The target is an HTH domain protein.

Target sequence: MVNERFTPTENQERVLDVFKKGREIPDEPWGYANPLRIRAETGMKKQRVNDALGSLVDAGWIEQHHVDDEPVRGLYRFVDDPREE

Starting nanobody, numbered sequentially along the chain, as is the target: QVQLVESGGGLVQAGGSLRLSCAASGIIDGIVDMGWYRQAPGKERELVAGILLIIDITYYADSVKGRFTISRDNAKNTVYLQMNSLKPEDTAVYYCAAEDVHAEDDDYWGQGTQVTVSS

Computed backbone of the complex, before any changes:
Amino acid sequence: MVNERFTPTENQERVLDVFKKGREIPDEPWGYANPLRIRAETGMKKQRVNDALGSLVDAGWIEQHHVDDEPVRGLYRFVDDPREE
Amino acid sequence: QVQLVESGGGLVQAGGSLRLSCAASGIIDGIVDMGWYRQAPGKERELVAGILLIIDITYYADSVKGRFTISRDNAKNTVYLQMNSLKPEDTAVYYCAAEDVHAEDDDYWGQGTQVTVSS
């Protein structure tokens, strides 16, 4: 369920932008990010990134990745940004 | 408590190859993610490639897919980046980075190694 009324903060937008890298290349897979990459590319501290990931997951815009129905520590996937058409 | 030592950078002509190494030492039992990042002058630091170590998933920036290969040697606690078909736009300082689940505030970073690709 994607929360269409969620409005990201500046920090949440910075994190979301990492998930969106590669979108300009048609037919290329995109939409995965790990926390180390997010910290490396944004310069944000662990707590800020963890908080932003939690909010984006709660809003349904990203989700933790699963393998064999088990969550993968350290990997998230993009679900949707409902502001984009 | 974790030290990352990079090696293998240098000057190479376009189309050439280099292999980077990153050896981890110290208290490494909490390391779950290791990867390579690069920064060129005037540009932001960006992902190159990495490995989620517990489940052995590799990941790559789109700009290097098909040209670069990350691998690891668990016996030596070392990750490698094989860089083929190098282009001048690959010129940057390459950093090894690692996430430790026990570290509260910061990730571990190496000192960086210069890669220069001449045309």
């Amino acid at each position: 369920m994607v929360n269409e009324r969620f409005t990201p903060t500046e920090n949440q937008e910075r994190v979301l932008d990492v998930f969106k890298k590669g979108r300009e290349i048609p037919d290329e897979p995109w939409g995965y990010a790990n926390p180390l990459r997010i910290r490396a590319e944004t310069g944000m501290k662990k707590q800020r990134v963890n908080d932003a990931l939690g909010s984006l997951v709660d809003a349904g815009w990203i989700e933790q990745h699963h393998v064999d129905d088990e969550p993968v520590r350290g990997l998230y996937r993009f679900v949707d940004d409902p502001r984009e058409e | 408590q974790v030290q990352l030592v990079e090696s293998g950078g240098g000057l190479v002509q376009a189309g050439g190859s280099l292999r980077l190494s990153c050896a981890a030492s110290g208290i490494i039992d909490g390391i779950v993610d290791m990867g390579w990042y690069r920064q060129a002058p005037g540009k932001e630091r960006e992902l190159v490639a990495g490995i989620l170590l517990i489940i052995d998933i590799t990941y790559y920036a789109d700009s290097v897919k098909g040209r670069f290969t990350i691998s690891r040697d668990n016996a030596k606690n070392t990750v490698y980046l094989q860089m083929n078909s190098l282009k001048p736009e690959d010129t940057a300082v390459y950093y090894c980075a690692a996430e430790d689940v026990h570290a509260e505030d910061d990730d571990y970073w190496g000192q960086g190694t210069q890669v220069t690709v001449s045309s």

All structures and binding effects here are computed rather than measured, so they may be mistaken.

The first candidate, Leu52→Tyr + Glu99→Leu + Val101→Ser, scores above the starting design and becomes the baseline. In CDR2, Leu52 touches only the target's Leu75. Tyrosine keeps that contact, adds packing on target Tyr32, Ala33 and Asn34, and hydrogen bonds to Arg37 and the Tyr32 backbone. In CDR3, Leu99 gives up salt bridges to target Arg39 and Arg73 and lies against Asn34 and Leu36, while Ser101 gains a backbone hydrogen bond to Arg73. The pose also shifts, costing two framework hydrogen bonds, so no single mutation can take the credit.

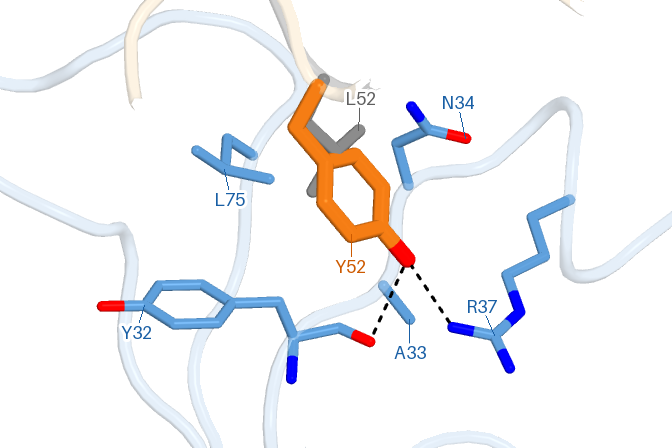
Leu52→Tyr by target Tyr32, Asn34, Arg37 and Leu75, with the old binder overlaid on the new pose (old side chain gray, new orange, target blue). Dashes in these pictures mark polar contacts in a single prediction; a bond that most other predictions lack is treated as absent in the text.

Ile57→Lys + Asp105→Lys + Asp106→Glu is predicted to bind worse than the baseline. Lys57 in CDR2 keeps target Tyr32 but loses Pro29. In CDR3, Glu106 lacks the aspartate's salt bridge to target Lys46, and Lys105 puts a positive charge near Arg39 and Lys46, probably a poor match for that basic patch.

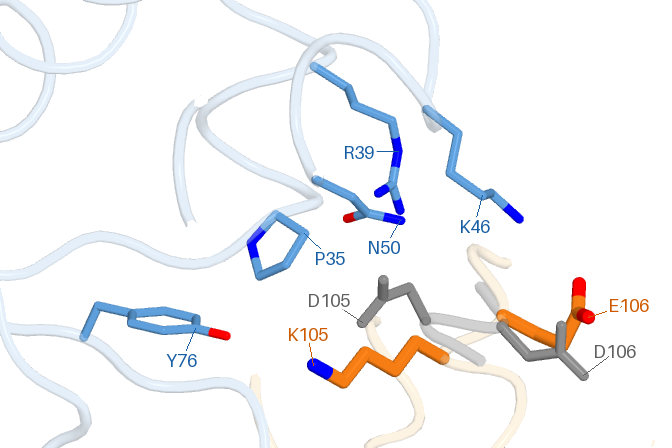
Asp105→Lys and Asp106→Glu near target Arg39 and Lys46.

Tyr52→Trp + Glu104→Gln + Asp106→Gly scores far below the baseline. Tryptophan covers much the same target surface as tyrosine but makes neither of its hydrogen bonds. CDR3 also loses two links to target Lys46, the backbone hydrogen bond from position 104 and the salt bridge from 106.

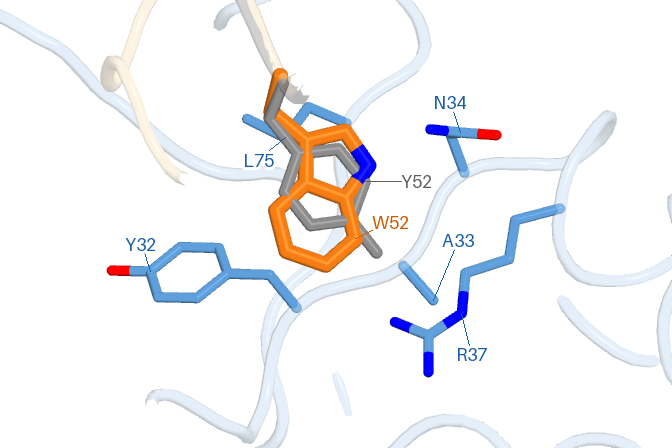
Tyr52→Trp among target Tyr32, Ala33, Arg37 and Leu75.

On its own, Ile54→Val is predicted to be helpful, and it joins the baseline. Both side chains sit in CDR2 against the target's Val72, so the contacts don't explain the gain. The smaller branched residue may simply fit more comfortably.

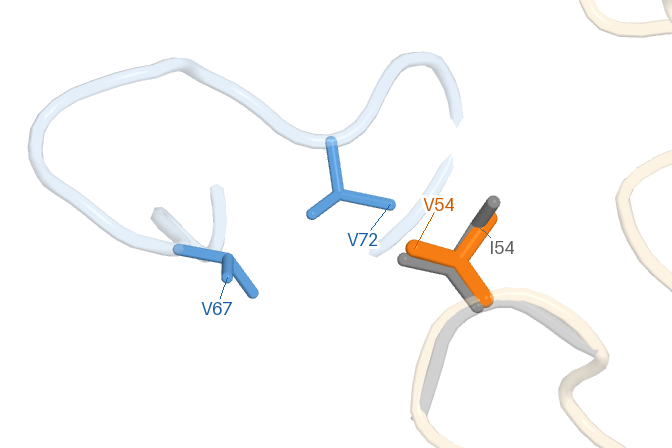
Ile54→Val beside target Val67 and Val72.

With Tyr52→Gln + Tyr59→His + Leu99→Ile, the nanobody is a much poorer predicted binder. Its placement on the target becomes too uncertain to read contacts from. The mutations disturb three contact points at once: Tyr52 with its hydrogen bonds, Tyr59 against target Arg37, and Leu99 against target Asn34 and Leu36.

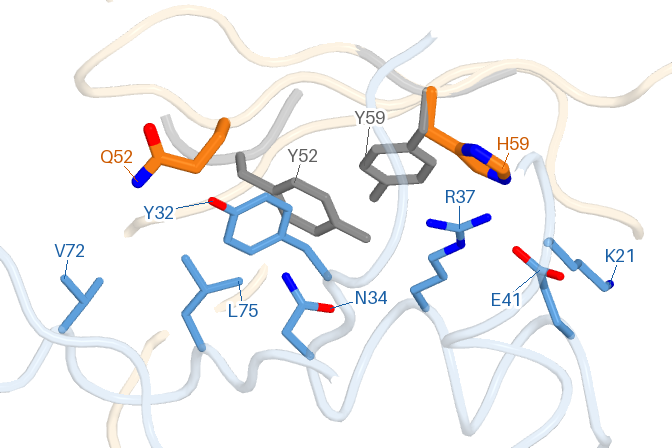
Tyr52→Gln and Tyr59→His overlaid on the earlier pose, near target Tyr32, Asn34 and Arg37.

Next, Ile55→Leu + Ser101→Tyr + Glu104→Tyr scores well below the baseline. Leu55 in CDR2 keeps target Tyr32 and Leu75 and adds His65, and Tyr101 rests on Arg73 as the serine does. Tyr104, however, finds no lasting contact, and the backbone hydrogen bonds from binder positions 104 and 105 to target Lys46 and Arg39 disappear. Two bulky rings may be unsettling CDR3.

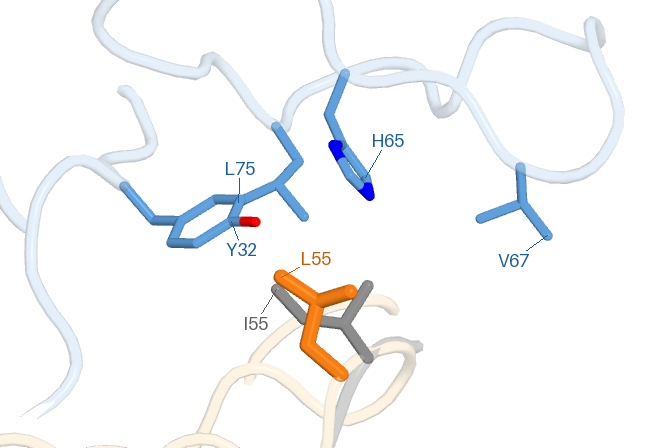
Ile55→Leu with target Tyr32, His65 and Leu75.

Asp33→Asn + Ile55→Leu + Ala98→Arg is predicted to bind far worse. In CDR1, asparagine still touches target Asn34 but loses the aspartate's hydrogen bond to it. Leu55 again reaches target His65, Arg98 only grazes Leu36, and the binder's Val54 and Ala97 come away from the target. The lost hydrogen bond is one suspect, though Leu55 now features in two large drops.

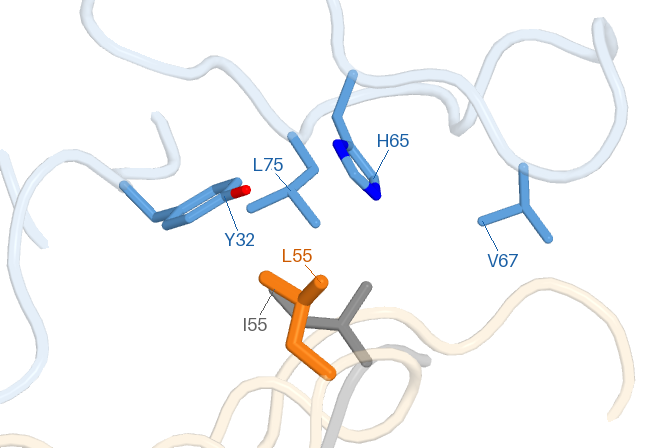
Ile55→Leu amid target Tyr32, His65, Val67 and Leu75.

Tyr52→Leu + Ala97→Ile + Ala98→Lys is predicted to be very harmful. Leucine retains packing on target Tyr32, Asn34 and Leu75, but its side chain cannot hydrogen bond. At the base of CDR3, Ile97 meets the same target Leu36 as alanine does, and Lys98 makes no stable contact to compensate.

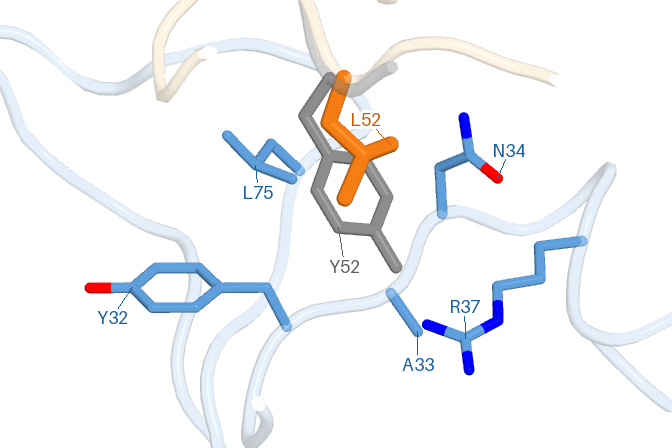
Tyr52→Leu facing target Tyr32, Asn34, Arg37 and Leu75.

The single mutation Tyr52→Val scores far below the baseline. Valine reaches only target Leu75, dropping both hydrogen bonds and the packing along Tyr32, Ala33 and Asn34. The binder's Ala97 and Asp105 lose contacts too. With nothing else mutated, this is the clearest evidence for tyrosine here, and it suggests that a small hydrophobic residue cannot span the site.

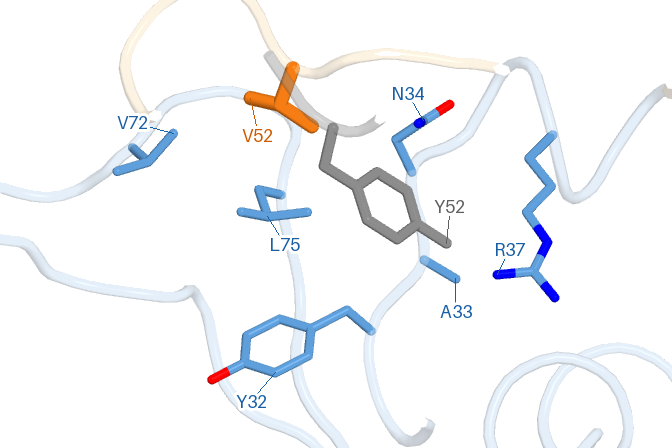
Tyr52→Val with target Tyr32, Arg37 and Leu75.

Tyr52→Glu + Ser101→Val also makes a far poorer predicted binder. Glutamate might seem a natural partner for target Arg37, but it forms no salt bridge and touches only Leu75. Val101 keeps its place on target Arg73 and adds a backbone hydrogen bond, so position 52 is the likelier cause.

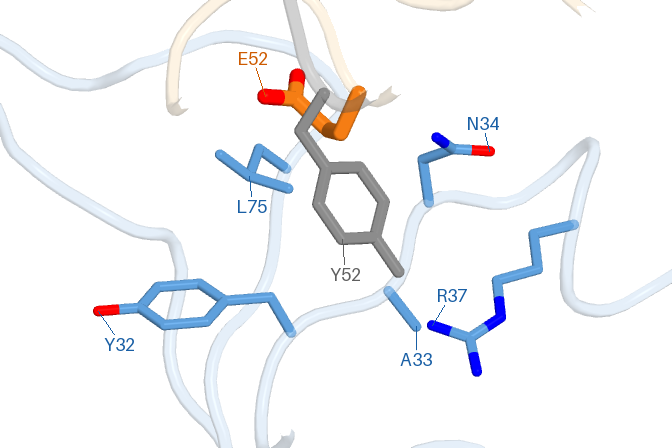
Tyr52→Glu near target Tyr32, Arg37 and Leu75.

Val32→Ile + Glu104→Pro is predicted to bind better, and both mutations are carried forward. In CDR1, the binder's Val32 only brushes target Arg73, whereas the longer isoleucine reaches Val72 and Gly74. Pro104 trades a backbone hydrogen bond to target Lys46 for packing on Gly74, and the neighboring Asp105 lets go of target Arg39 to bond with Asn50 and, through backbone, Lys46. Proline restricts backbone motion and may hold CDR3 in a suitable shape, though either mutation could be responsible.

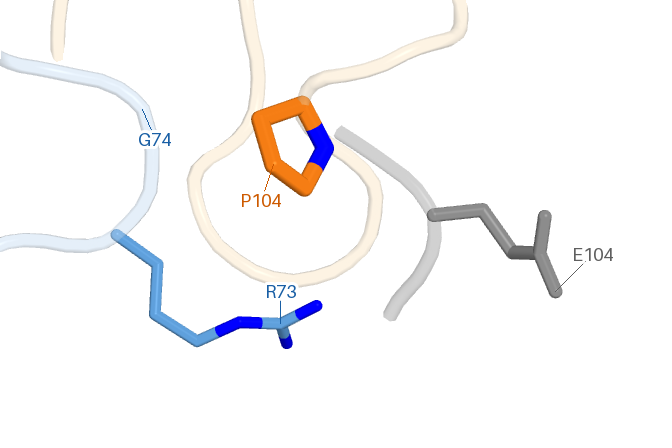
Glu104→Pro at target Arg73 and Gly74, with the old binder overlaid on the new pose.

Gly30→Ser + Ile55→Val + His102→Arg scores below this new baseline. Position 30 in CDR1 has no persistent target contact either way. Val55 holds on to target Tyr32 and His65 but loses Leu75. Arg102 preserves the histidine's backbone hydrogen bond to target Arg73, while the binder's Ser101 stops packing there.

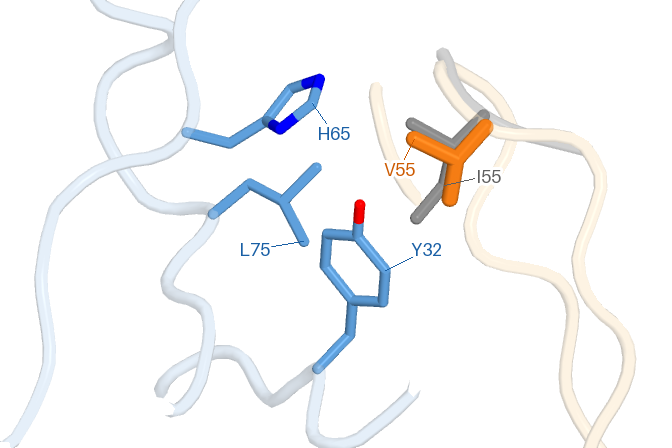
Ile55→Val beside target Tyr32, His65 and Leu75.

Ile31→Leu + Ile55→Val + His102→Arg is a better predicted binder, and all three enter the baseline. Val55 and Arg102 make the same contacts as in the previous candidate, and Leu31, like the isoleucine it replaces, has no regular contact with the target. The two candidates differ only at binder positions 30 and 31, so the reversal comes from keeping Gly30, gaining Leu31, or both. The contacts offer no explanation, but an effect on CDR1's shape is plausible.

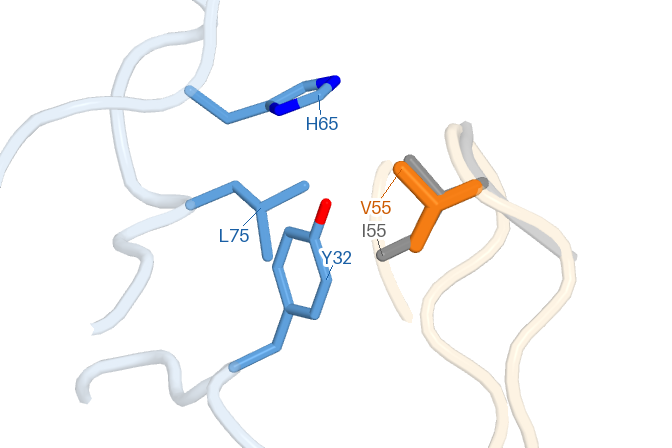
Ile55→Val with target Tyr32, His65 and Leu75 around it.

Asp33→Gly + Tyr52→Phe + Pro104→Tyr is predicted to bind much worse. Phenylalanine keeps the aromatic packing but, lacking the hydroxyl, loses the hydrogen bonds to target Arg37 and the Tyr32 backbone. Gly33 loses the bond to target Asn34, and Tyr104 abandons Arg73 and Gly74. With three losses together, the hydroxyl's share can't be separated out.

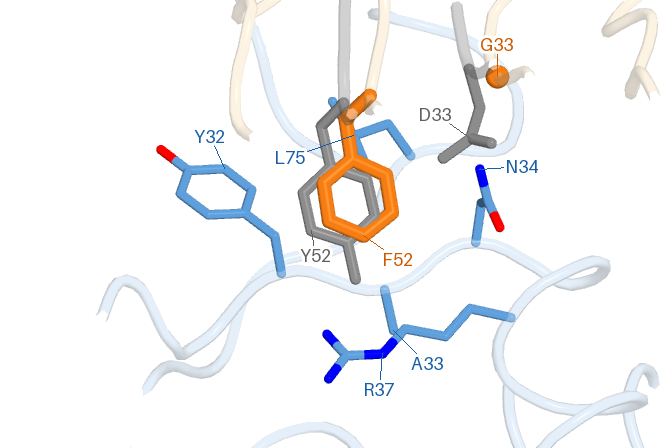
Tyr52→Phe and Asp33→Gly near target Tyr32, Asn34 and Arg37.

Tyr52→Asp + Asp107→Glu scores below the baseline. Glu107 in CDR3 preserves both the salt bridge to target Arg39 and the packing on Leu36, which points to Asp52, left touching only target Leu75. The drop is milder than with other replacements of this tyrosine, for reasons the contacts don't reveal.

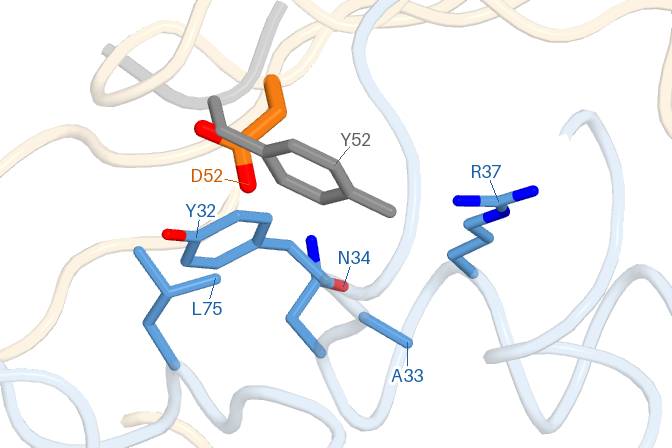
Tyr52→Asp near target Tyr32, Arg37 and Leu75.

The pair Asp33→Val + Thr58→Pro is predicted to be strongly harmful. Val33 touches target Asn34 without hydrogen bonding to it, and although the binder's Tyr59 picks up a bond to that residue, Ser101 loses its own to target Arg73. Position 58 only skims target Pro29 before and after, but proline could distort the strand leaving CDR2.

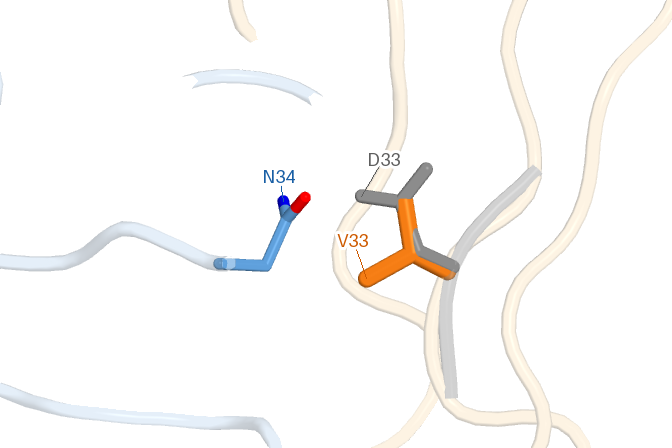
Asp33→Val next to target Asn34.

Ile57→Glu + Pro104→Thr gives a far poorer predicted binder. Glu57 keeps target Pro29 but loses Tyr32, so neither charged residue tried here covers both rings as isoleucine does. Thr104 exchanges the proline's packing on target Arg73 and Gly74 for a backbone hydrogen bond to Arg39.

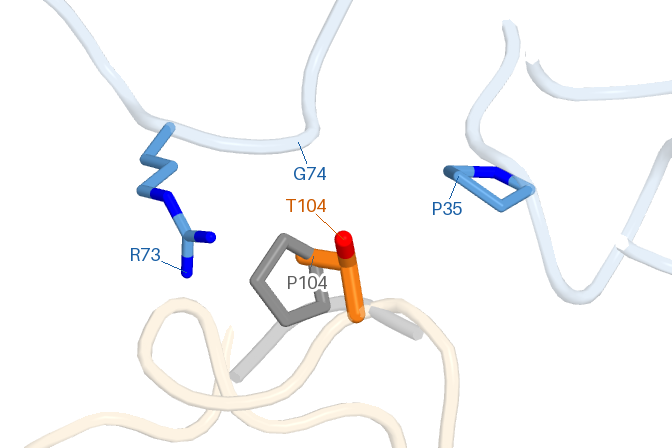
Pro104→Thr with target Pro35, Arg73 and Gly74.

Ile32→Glu + Ile57→Leu + Ser101→Arg scores far below the baseline. The binder's Glu32 leaves target Gly74 for Leu75 and a hydrogen bond to Asn34, which may bury a charge unfavorably. Arg101 replaces a backbone hydrogen bond to target Arg73 with packing, bringing like charges together. Leu57 retains the isoleucine's contacts, making it the least obvious suspect.

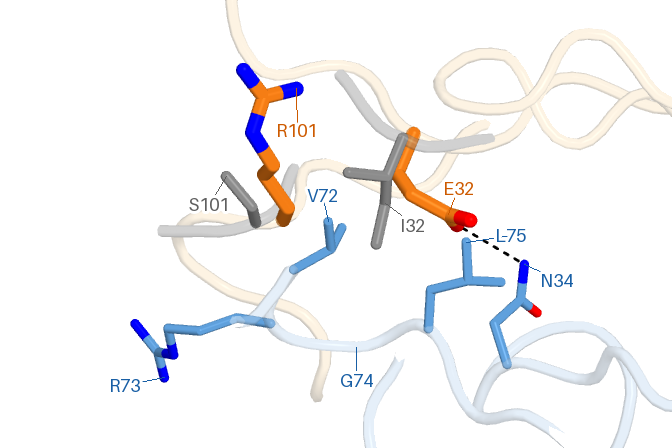
Ile32→Glu and Ser101→Arg near target Asn34, Arg73, Gly74 and Leu75.

Val54→Ile + Val55→Ser + Asp105→Tyr is predicted to bind far worse, and it yields no reliable pose. It undoes the helpful valine at 54, puts a small polar residue where Val55 meets target Tyr32 and His65, and replaces the aspartate that bonds to target Asn50 and Lys46. Any of these could contribute.

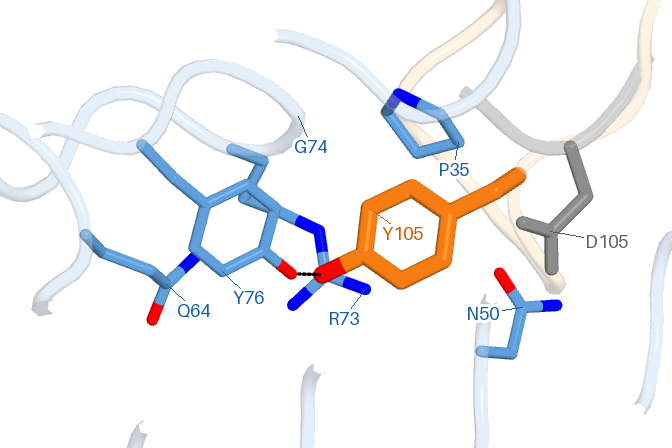
Asp105→Tyr near target Pro35, Asn50 and Tyr76.

The best design overall is therefore the baseline carrying Ile31→Leu + Val32→Ile + Leu52→Tyr + Ile54→Val + Ile55→Val + Glu99→Leu + Val101→Ser + His102→Arg + Glu104→Pro. It is predicted to bind far better than the starting nanobody, with a confidently modelled interface.

Final sequence: QVQLVESGGGLVQAGGSLRLSCAASGIIDGLIDMGWYRQAPGKERELVAGIYLVVDITYYADSVKGRFTISRDNAKNTVYLQMNSLKPEDTAVYYCAALDSRAPDDDYWGQGTQVTVSS

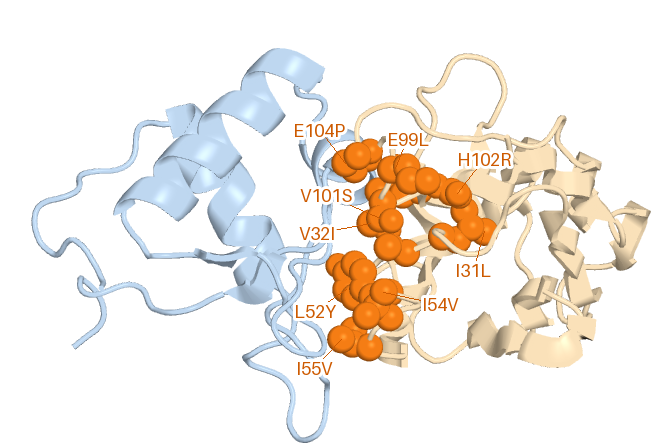
The final complex, with the target pale blue, the binder pale orange and side chains that differ from the start as orange spheres.

Against this target, the predictions most clearly favor tyrosine at binder position 52, where it packs on target Tyr32, Ala33 and Leu75 and hydrogen bonds to Arg37 and the Tyr32 backbone. Around it they favor modest hydrophobic side chains: Val54 on target Val72, Val55 on Tyr32 and His65, Ile57 across Pro29 and Tyr32, and CDR1's Ile32 on Gly74. The binder's Asp33 supplies a hydrogen bond to target Asn34 that none of its replacements keeps.

In CDR3, the favored pattern is Leu99 on target Asn34 and Leu36, backbone hydrogen bonds from positions 101 and 102 to Arg73, and Pro104 against Arg73 and Gly74. An acidic stretch follows, with binder Asp105, Asp106 and Asp107 engaging target Asn50, Lys46 and Arg39. The framework's Tyr37, Leu47 and Trp109, never varied here, add packing on the target helix from Leu36 to Glu41.

The predictions argue against replacing the binder's Tyr52 or Asp33, putting charges at 32 or 57, adding bulk at 98, 101 or 104, and removing the acids at 105 and 106. Only the preferences for tyrosine over valine at 52 and valine over isoleucine at 54 come from single mutations, so the rest are more tentative.